Mutating a Minibinder Against a DUF2971 Domain Protein

Target, a DUF2971 domain-containing protein from Enterobacterales: MVAQESFFKYLSSNIAITVLQDFTLKYSNTLDFNDPFDYNPALTTDGLSKFIRKVGKNSNIKVSRKIATNNIKILATDEFRREASRYFSVTCFSKSPHIVPMWAHYADCHRGCVLGFGNTSFDELNDMLSSSEWLWNYDSNYLVPYDVKYTDTRPTMFNSEGITNSPGTGFDACLIKSKAWEYEQEVRVIKMNKAGIYPFEKSQLRSIRFGLNIDPLVRKKIIQLVTIIKHEHKINIRLFDVKMDHRKFLLNDVKC

Starting binder, 85 residues: MSKEDKEYLKELKEESKLFAEIILILIIARFEPDLKERLELLEGVEKALKNSERRSKGRFYSIYKLAEGNREKVQEEIKKVKALL

In silico complex, binder last:
């Protein structure tokens, strides 16, 4: 049965080795990302008092009009955003393993690797899991990818009706980016926990692509690790060398 | 998917949204400078977290653990605010 892959992580060689030894990924606080617009929603006060009171009503928490009005400024501050960011963390992928600028910036100037990941083998189960337990379940090791949407318009922290609208417990603001970043074809996995290093389901790791400039000794070590993984965990990880196309500005895979 | 799986998914999404809304009010409470109003908000949050904890026990493990942990933290915050009043 062919192991499909649909999302890819660009890594330095030393981090790739750590992933292969520990089967963990680093999840980061969105405030630490290199795009200041990322998880930095547009601030609006229109309807916020009504929004806060509606949220209180939904949750059976009494929120007077005075309290709601006095706290509008807080919702429009970095303080609120920073506090809210403590309730989730994100690890980032791309839909493509062949994005030249990403190899340069995130895979140690082509000396690193790209790890390919796949969903489970059943589309219906994937749909159920991505919508139910995996986004909202801190103990799940399954990687549930959500596409980043690219727009010209910054999200608000709260939707047009004054209610947060997020898949699971995250905010839309962590899944919407400027079109300037569209070339990355970003996919995110959201952990409803603070930033940290968390395990993932080993069978979702499907391939490794070696960069154009990878150290041959590092390449050999990674191949040895993959062999050990096959024997110890019964997981087949496909290996490719990346080559420059002889005519076009693109990268091609060659089986090792 | 079974009807039972679809209903579980719907309930999980609704409970997750409700939990996120409770946390929003908790964050507002933590930034409220008036101690009496902060206490009122925290006491409401505590009750909502207890309810979330009860609804999630045995059904939504991650939400249950989040509600439990946040309820404990809120209870400590309530004690601290009462001591300042």
């Amino acid at each position: 049965m062919v192991a499909q892959e649909s999302f890819f992580k660009y890594l330095s060689s030393n981090i790739a080795i750590t992933v292969l030894q520990d089967f963990t990924l680093k999840y980061s606080n969105t405030l630490d990302f290199n795009d200041p617009f990322d998880y930095n929603p547009a601030l609006t006060t229109d309807g916020l008092s009504k929004f806060i009171r509606k949220v209180g009503k939904n949750s059976n928490i009494k929120v007077s009009r005075k309290i709601a009005t006095n706290n509008i400024k807080i919702l429009a501050t970095d303080e609120f955003r920073r506090e809210a960011s403590r309730y989730f963390s994100v690890t980032c992928f791309s839909k493509s393993p062949h994005i030249v600028p990403m190899w340069a910036h995130y895979a140690d100037c082509h000396r690193g690797c790209v790890l390919g990941f796949g969903n489970t083998s059943f589309d219906e189960l994937n749909d159920m899991l991505s919508s139910s337990e995996w986004l909202w379940n801190y103990d799940s090791n399954y990687l549930v990818p959500y596409d980043v949407k690219y727009t010209d318009t910054r999200p608000t922290m709260f939707n047009s009706e004054g209610i947060t609208n997020s898949p699971g417990t995250g905010f839309d603001a962590c899944l919407i980016k400027s079109k300037a970043w569209e070339y990355e074809q970003e996919v995110r996995v959201i952990k409803m926990n603070k930033a940290g290093i968390y395990p993932f389901e080993k069978s979702q790791l499907r391939s490794i692509r070696f960069g154009l400039n990878i150290d041959p000794l590092v390449r050999k070590k990674i191949i040895q690790l993959v062999t050990i993984i096959k024997h110890e965990h019964k997981i087949n990880i496909r290996l490719f060398d990346v080559k420059m196309d002889h005519r076009k500005f693109l990268l091609n895979d060659v089986k090792c | 998917m079974s009807k039972e799986d679809k209903e579980y998914l719907k309930e999980l999404k609704e409970e997750s949204k409700l939990f996120a809304e409770i946390i929003l009010i908790l964050i507002i409470a933590r930034f409220e400078p008036d101690l009496k109003e902060r206490l009122e908000l925290l006491e409401g949050v505590e009750k909502a977290l207890k309810n979330s904890e009860r609804r999630s026990k045995g059904r939504f493990y991650s939400i249950y653990k989040l509600a439990e942990g946040n309820r404990e933290k809120v209870q400590e915050e309530i004690k601290k605010v009462k001591a300042l009043l």

The binder's first helix lay across a largely hydrophobic target surface formed by Phe51, Val55, Ile74, Phe80 and Tyr87. Its second helix met target Ile61 and Ile67, and its third reached target Tyr138. All structures and binding outcomes here were predicted, and none was measured. Each mutant was compared with the parent sequence, the best design up to that point. Mutations are always in the binder, and their contact partners belong to the target.

1. E21G+R30F changed two polar residues of the first helix. Glu21 had touched Val55 and hydrogen-bonded to Asn58, while Arg30 had formed a salt bridge with Glu83 and a hydrogen bond with Tyr87. Predicted affinity was essentially unchanged, and the parent sequence stayed. Gly21 only grazed the target and Phe30 found no stable partner, so the lost bonds were perhaps dispensable, or offset by new contacts such as binder Ile25 against Gly56.

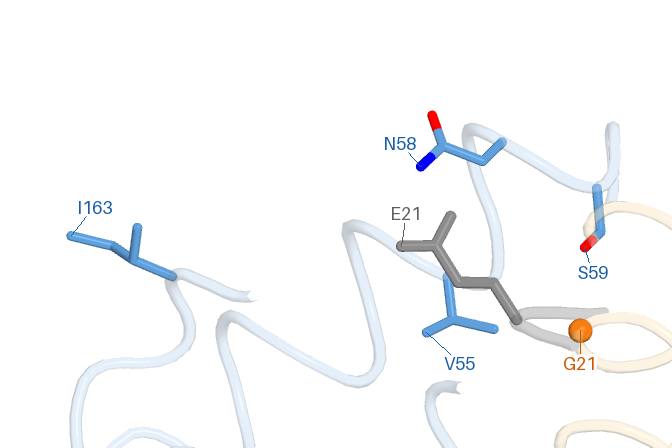
E21G near target Val55, Asn58 and Ser59, with the old side chain in gray, the new in orange and target residues in blue. In every panel, a dashed line is a polar contact in that particular model; the text goes by what most predictions agree on, which may be fewer bonds.

2. L18H+F31L replaced Leu18, which rested on Ser59, and Phe31, which lay against Ile74 and Glu79. Predicted affinity decreased. His18 made only glancing contact, and Leu31 kept Ile74 alone, possibly lacking the ring's reach.

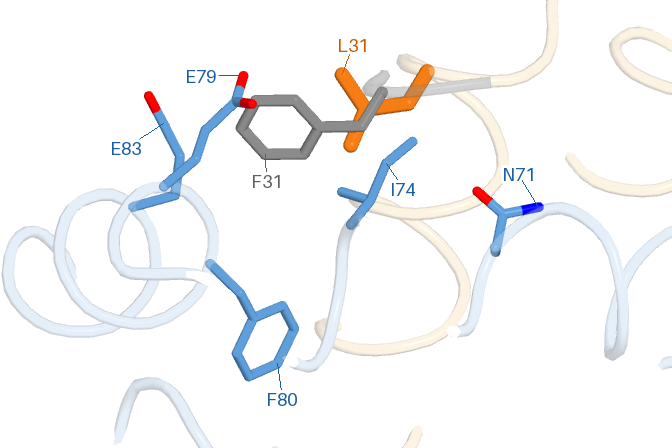
F31L near target Ile74, Glu79 and Phe80.

3. In K13F+I27L+V45A, Lys13 and Val45 had been marginal contacts, whereas Ile27 had sat among Phe80, Glu83, Ala84 and Tyr87. The mutant was less likely to bind, by the model. The binder shifted, Leu27 lost Glu83, and Phe13 found no lasting partner. Leucine's different branching may have fitted poorly, though its effect was not isolated.

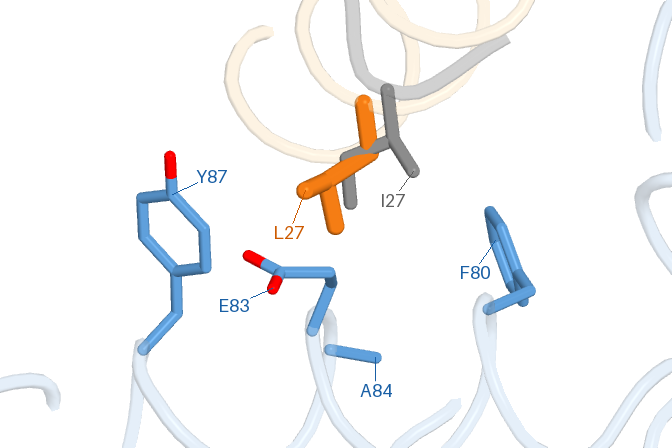
I27L among target Phe80, Glu83, Ala84 and Tyr87.

4. K17H+L26I+F31V altered two peripheral residues, Lys17 near Ile163 and Leu26 near Tyr87, along with the ring touching Ile74 and Glu79. A predicted loss followed, although His17 gained a hydrogen bond to Glu133. Val31 kept both partners but presumably covered less of their surface.

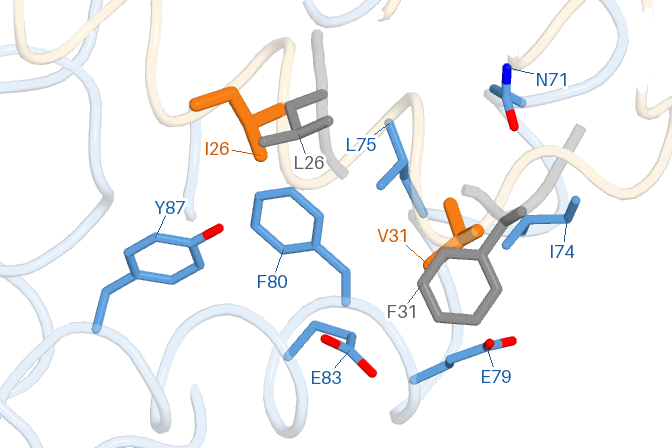
F31V and L26I with target Ile74, Glu79, Phe80 and Tyr87.

5. E21K+E32V removed two acids: Glu21, beside Val55 and Asn58, and Glu32, a loop residue hydrogen-bonded to Asn71. Predicted affinity increased greatly, and this mutant became the parent sequence. Lys21 lay along Val55 and Asn58, Val32 rested against Asn71, and the binder settled into a new position in which its Ile28 and Phe31 reached Phe80. Shedding charges that are costly to bury may have let the hydrophobic faces meet more fully.

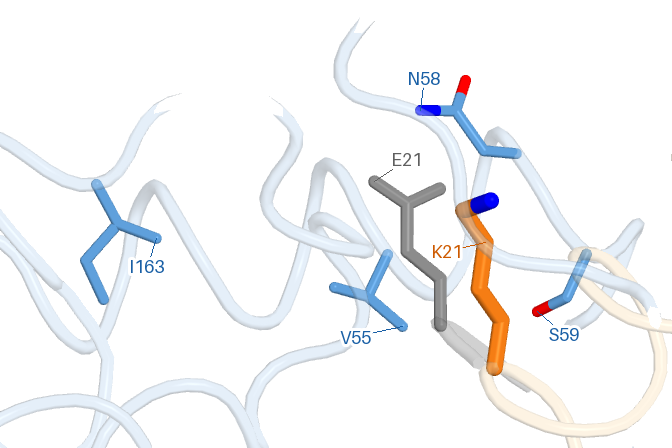
E21K beside target Val55, Asn58 and Ser59.

6. S16R+I22M+E40K changed residues touching Tyr138, Ile61 and Ile67, respectively. The result was a large predicted loss. Met22 retained Ile61, but Lys40 nearly lost Ile67, and Arg16 left Tyr138 for faint contacts around Asp139 and Met192. Arginine was possibly too long for the space serine had occupied.

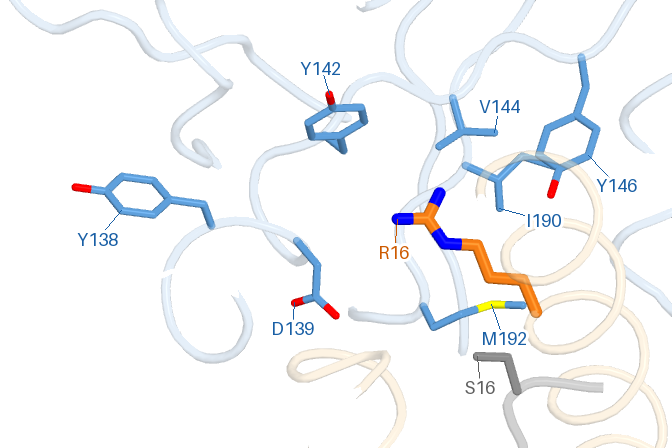
S16R near target Tyr138, Asp139 and Met192.

7. K21G+V32E+E37D removed the lysine beside Val55, restored the acid facing Asn71, and shortened Glu37, which had touched Ile67 and hydrogen-bonded to Asn70 and Asn71. Predicted affinity fell. Glu32 regained its hydrogen bond, and Asp37 traded both of its own for a salt bridge with Lys66. These polar pairings may not have repaid the cost of displacing water.

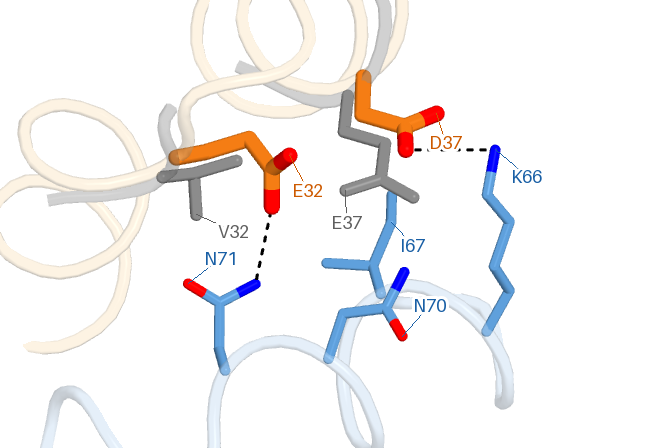
E37D and V32E near target Lys66, Ile67, Asn70 and Asn71.

8. L18E+L66F replaced the leucine on Ser59 and a third-helix leucine against Tyr138 and Asn193. The model rated this mutant far less likely to bind. Glu18 only brushed Asn58 and Ser59, while Phe66 reached no new partner. An unpaired charge or the bulkier ring could have been responsible.

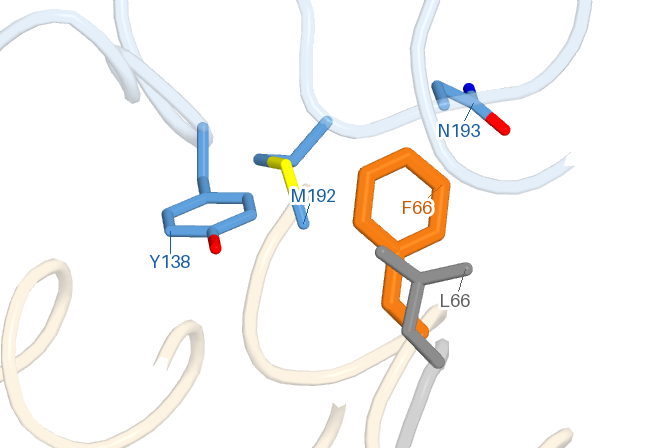
L66F beside target Tyr138, Met192 and Asn193.

9. L9F+K21G+I27V involved three first-helix residues. Leu9 had touched only Leu125, Lys21 had touched Val55 and Asn58, and Ile27 had met Phe80, Ala84, Tyr87 and Phe171. There was a predicted gain, and all three mutations entered the parent sequence. Phe9 spanned Leu125, Met128, Trp134 and Tyr142, Val27 kept Phe80 and Tyr87, and Gly21 made little contact. Binder Ser16 and Lys17 also reached Trp136. The ring plausibly filled a hydrophobic patch while the smaller residues let the helix approach, but their contributions were not separated.

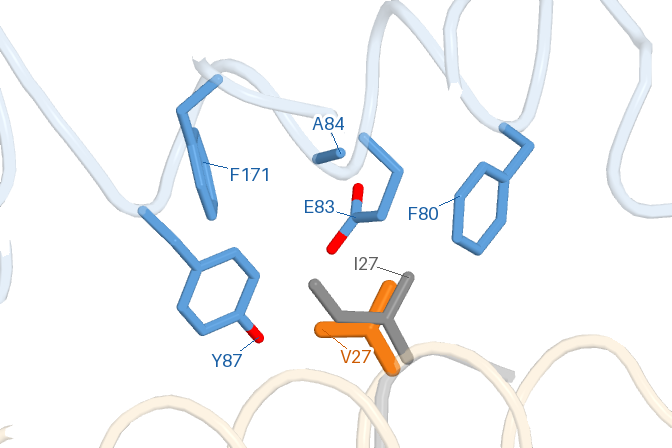
I27V among target Phe80, Ala84, Tyr87 and Phe171.

10. K10Y+L18N+P33T changed Lys10, at the fringe near Met128; Leu18, which met Ser59 through both packing and a backbone hydrogen bond; and Pro33, against Ile74. Predicted affinity held about level, and the parent sequence was retained. Tyr10 and Thr33 made only light contact. Asn18 preserved the backbone bond, suggesting that leucine's packing was not essential.

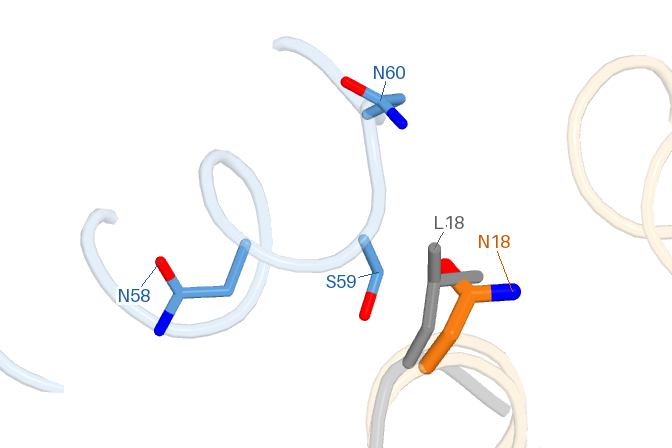
L18N beside target Asn58, Ser59 and Asn60.

11. K13R+F31R introduced two arginines. Lys13 had lain on Trp134 and paired with Glu133, and Phe31 now contacted Ile74, Glu79, Phe80 and Glu83. Predicted affinity decreased sharply. Arg13 lost both the salt bridge and Trp134. Arg31 formed a salt bridge with Glu83 but gave up Glu79 and Phe80, probably a poor exchange for aromatic packing.

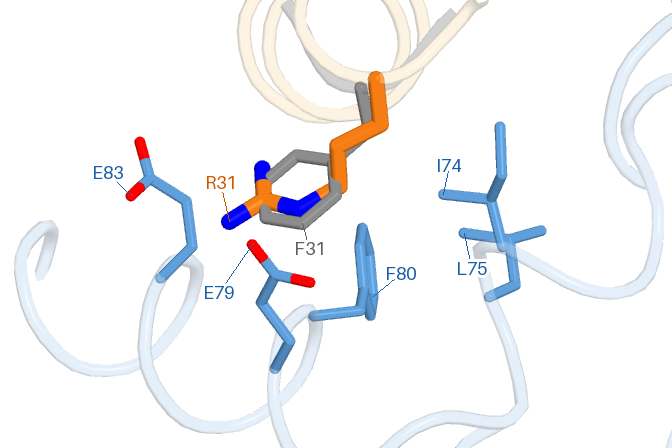
F31R among target Ile74, Glu79, Phe80 and Glu83.

12. A20F+F31T enlarged Ala20, tucked against Trp136 and Tyr138, and shrank the ring between Ile74 and Phe80. A large predicted loss resulted. The binder moved, Phe20 met Met192 instead of the two aromatics, and Thr31 scarcely reached Ile74. Crowding at one position and a gap at the other could both have contributed.

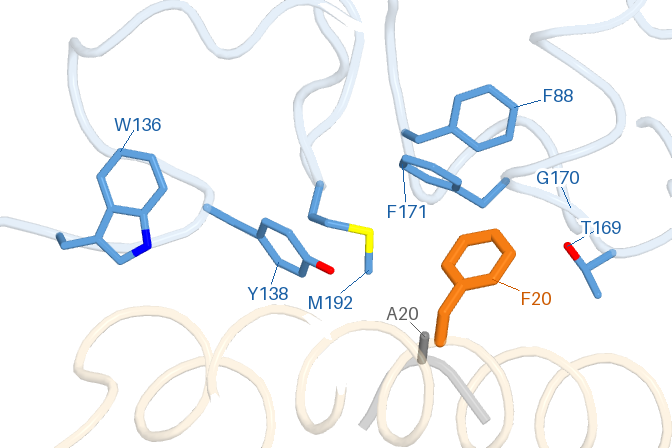
A20F near target Trp136, Tyr138 and Met192.

13. V27F+L41F placed rings where Val27 had touched Phe80 and Tyr87 and where Leu41, in the second helix, had touched Val63 and Ile67. Binding became much less likely in the model. Phe41 kept its partners and Phe27 added Glu83 and Ala84, but distant contacts with Trp136, Asp139 and Tyr142 disappeared. The added bulk may have levered the first helix away.

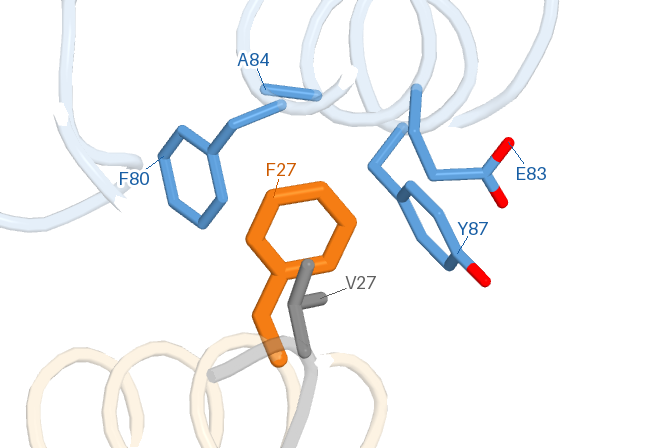
V27F among target Phe80, Glu83, Ala84 and Tyr87.

14. V32I+L41M made conservative changes opposite Asn71 and opposite Val63 and Ile67. Predicted affinity decreased. Both new residues kept those partners, so their own contacts did not explain the result. Elsewhere, binder Phe31 lost Ile74 and binder Leu18 lost its backbone bond to Ser59.

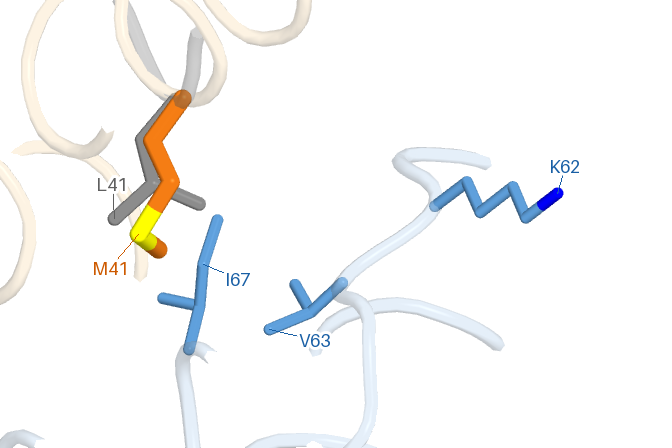
L41M beside target Lys62, Val63 and Ile67.

15. I22L+L24Y+L41E changed Ile22, which touched Ile61 and bonded to Ser59 through the backbone; Leu24, against Phe51 and Val55; and Leu41, against Val63 and Ile67. The predicted loss was large. Leu22 lost the bond, Tyr24 exchanged Val55 for Phe80 and Phe171, and Glu41 lost Val63. An acid likely suited that aliphatic patch badly, although any of the three could have mattered.

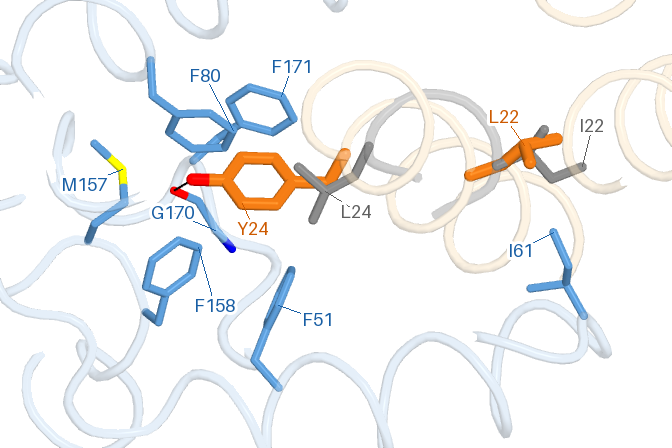
L24Y and I22L with target Phe51, Ile61, Phe80 and Phe171.

16. V27Y+G44Y put tyrosines in place of Val27, against Phe80 and Tyr87, and Gly44, which just skirted Ile61. Predicted affinity fell steeply. The model could not place the binder reliably, so no new contacts could be assigned. Overcrowding was a reasonable guess.

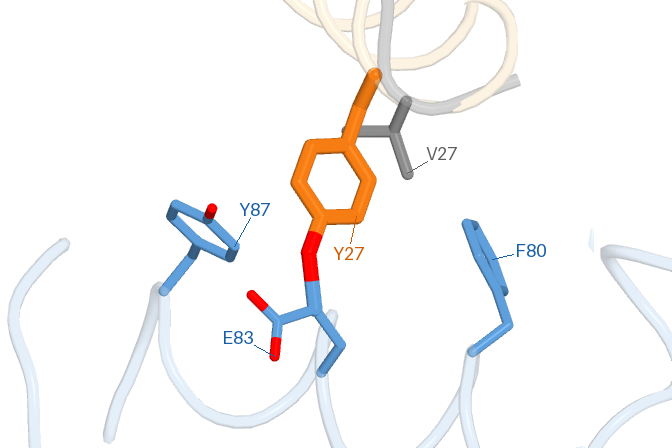
V27Y near target Phe80, Glu83 and Tyr87.

17. E37Y+A48T+L66W replaced Glu37, which touched Ile67 and hydrogen-bonded to Asn70 and Asn71; Ala48, on Ile61; and Leu66, on Tyr138. This mutant was far less likely to bind, by the model. Tyr37 touched Ile67 and Asn71 without the hydrogen bonds, while Thr48 and Trp66 made only faint contact. The binder shifted, perhaps to accommodate the larger side chains.

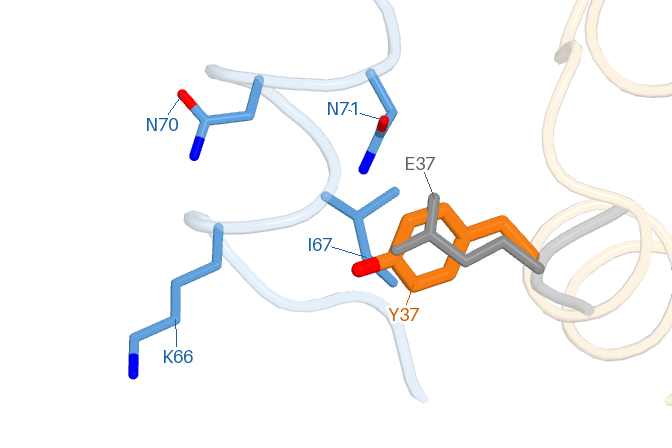
E37Y near target Lys66, Ile67, Asn70 and Asn71.

The best design was mutant 9, which differed from the start by L9F+E21G+I27V+E32V. It had much higher predicted affinity than the starting binder and a confidently modelled interface.

Final binder: MSKEDKEYFKELKEESKLFAGIILILVIARFVPDLKERLELLEGVEKALKNSERRSKGRFYSIYKLAEGNREKVQEEIKKVKALL

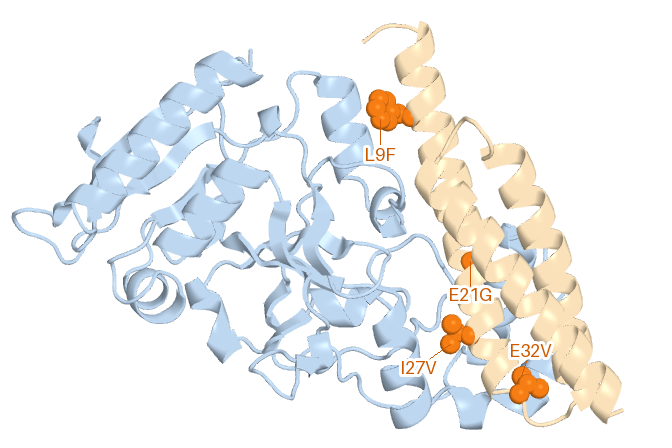
The final complex, with the target in pale blue, the binder in pale orange and side chains that differ from the start as orange spheres.

The predictions favored a long hydrophobic helix with an aromatic residue near each end: binder Phe9 among target Leu125, Met128, Trp134 and Tyr142, and binder Phe31 among target Ile74, Glu79 and Phe80. Between them, the binder fared best with small side chains at Ser16 and Ala20, facing target Trp136 and Tyr138, and compact Val27 against target Phe80 and Tyr87. Binder Ile22, Leu24, Ile25, Ile28 and Leu41 covered the aliphatic surface around target Ile52, Val55, Ile61 and Ile67, with binder Leu66 on target Tyr138. The preferred design placed Val32 and Glu37 near target Asn71 and paired Lys13 with target Glu133, while binder position 21 needed no side chain.

The changes to avoid, by these predictions, were any tested replacement of binder Phe31 or Leu41, large residues at positions 16, 20, 27 and 66, and new salt bridges made at the expense of existing contacts. Because every mutant combined several mutations, each of these preferences remained an inference.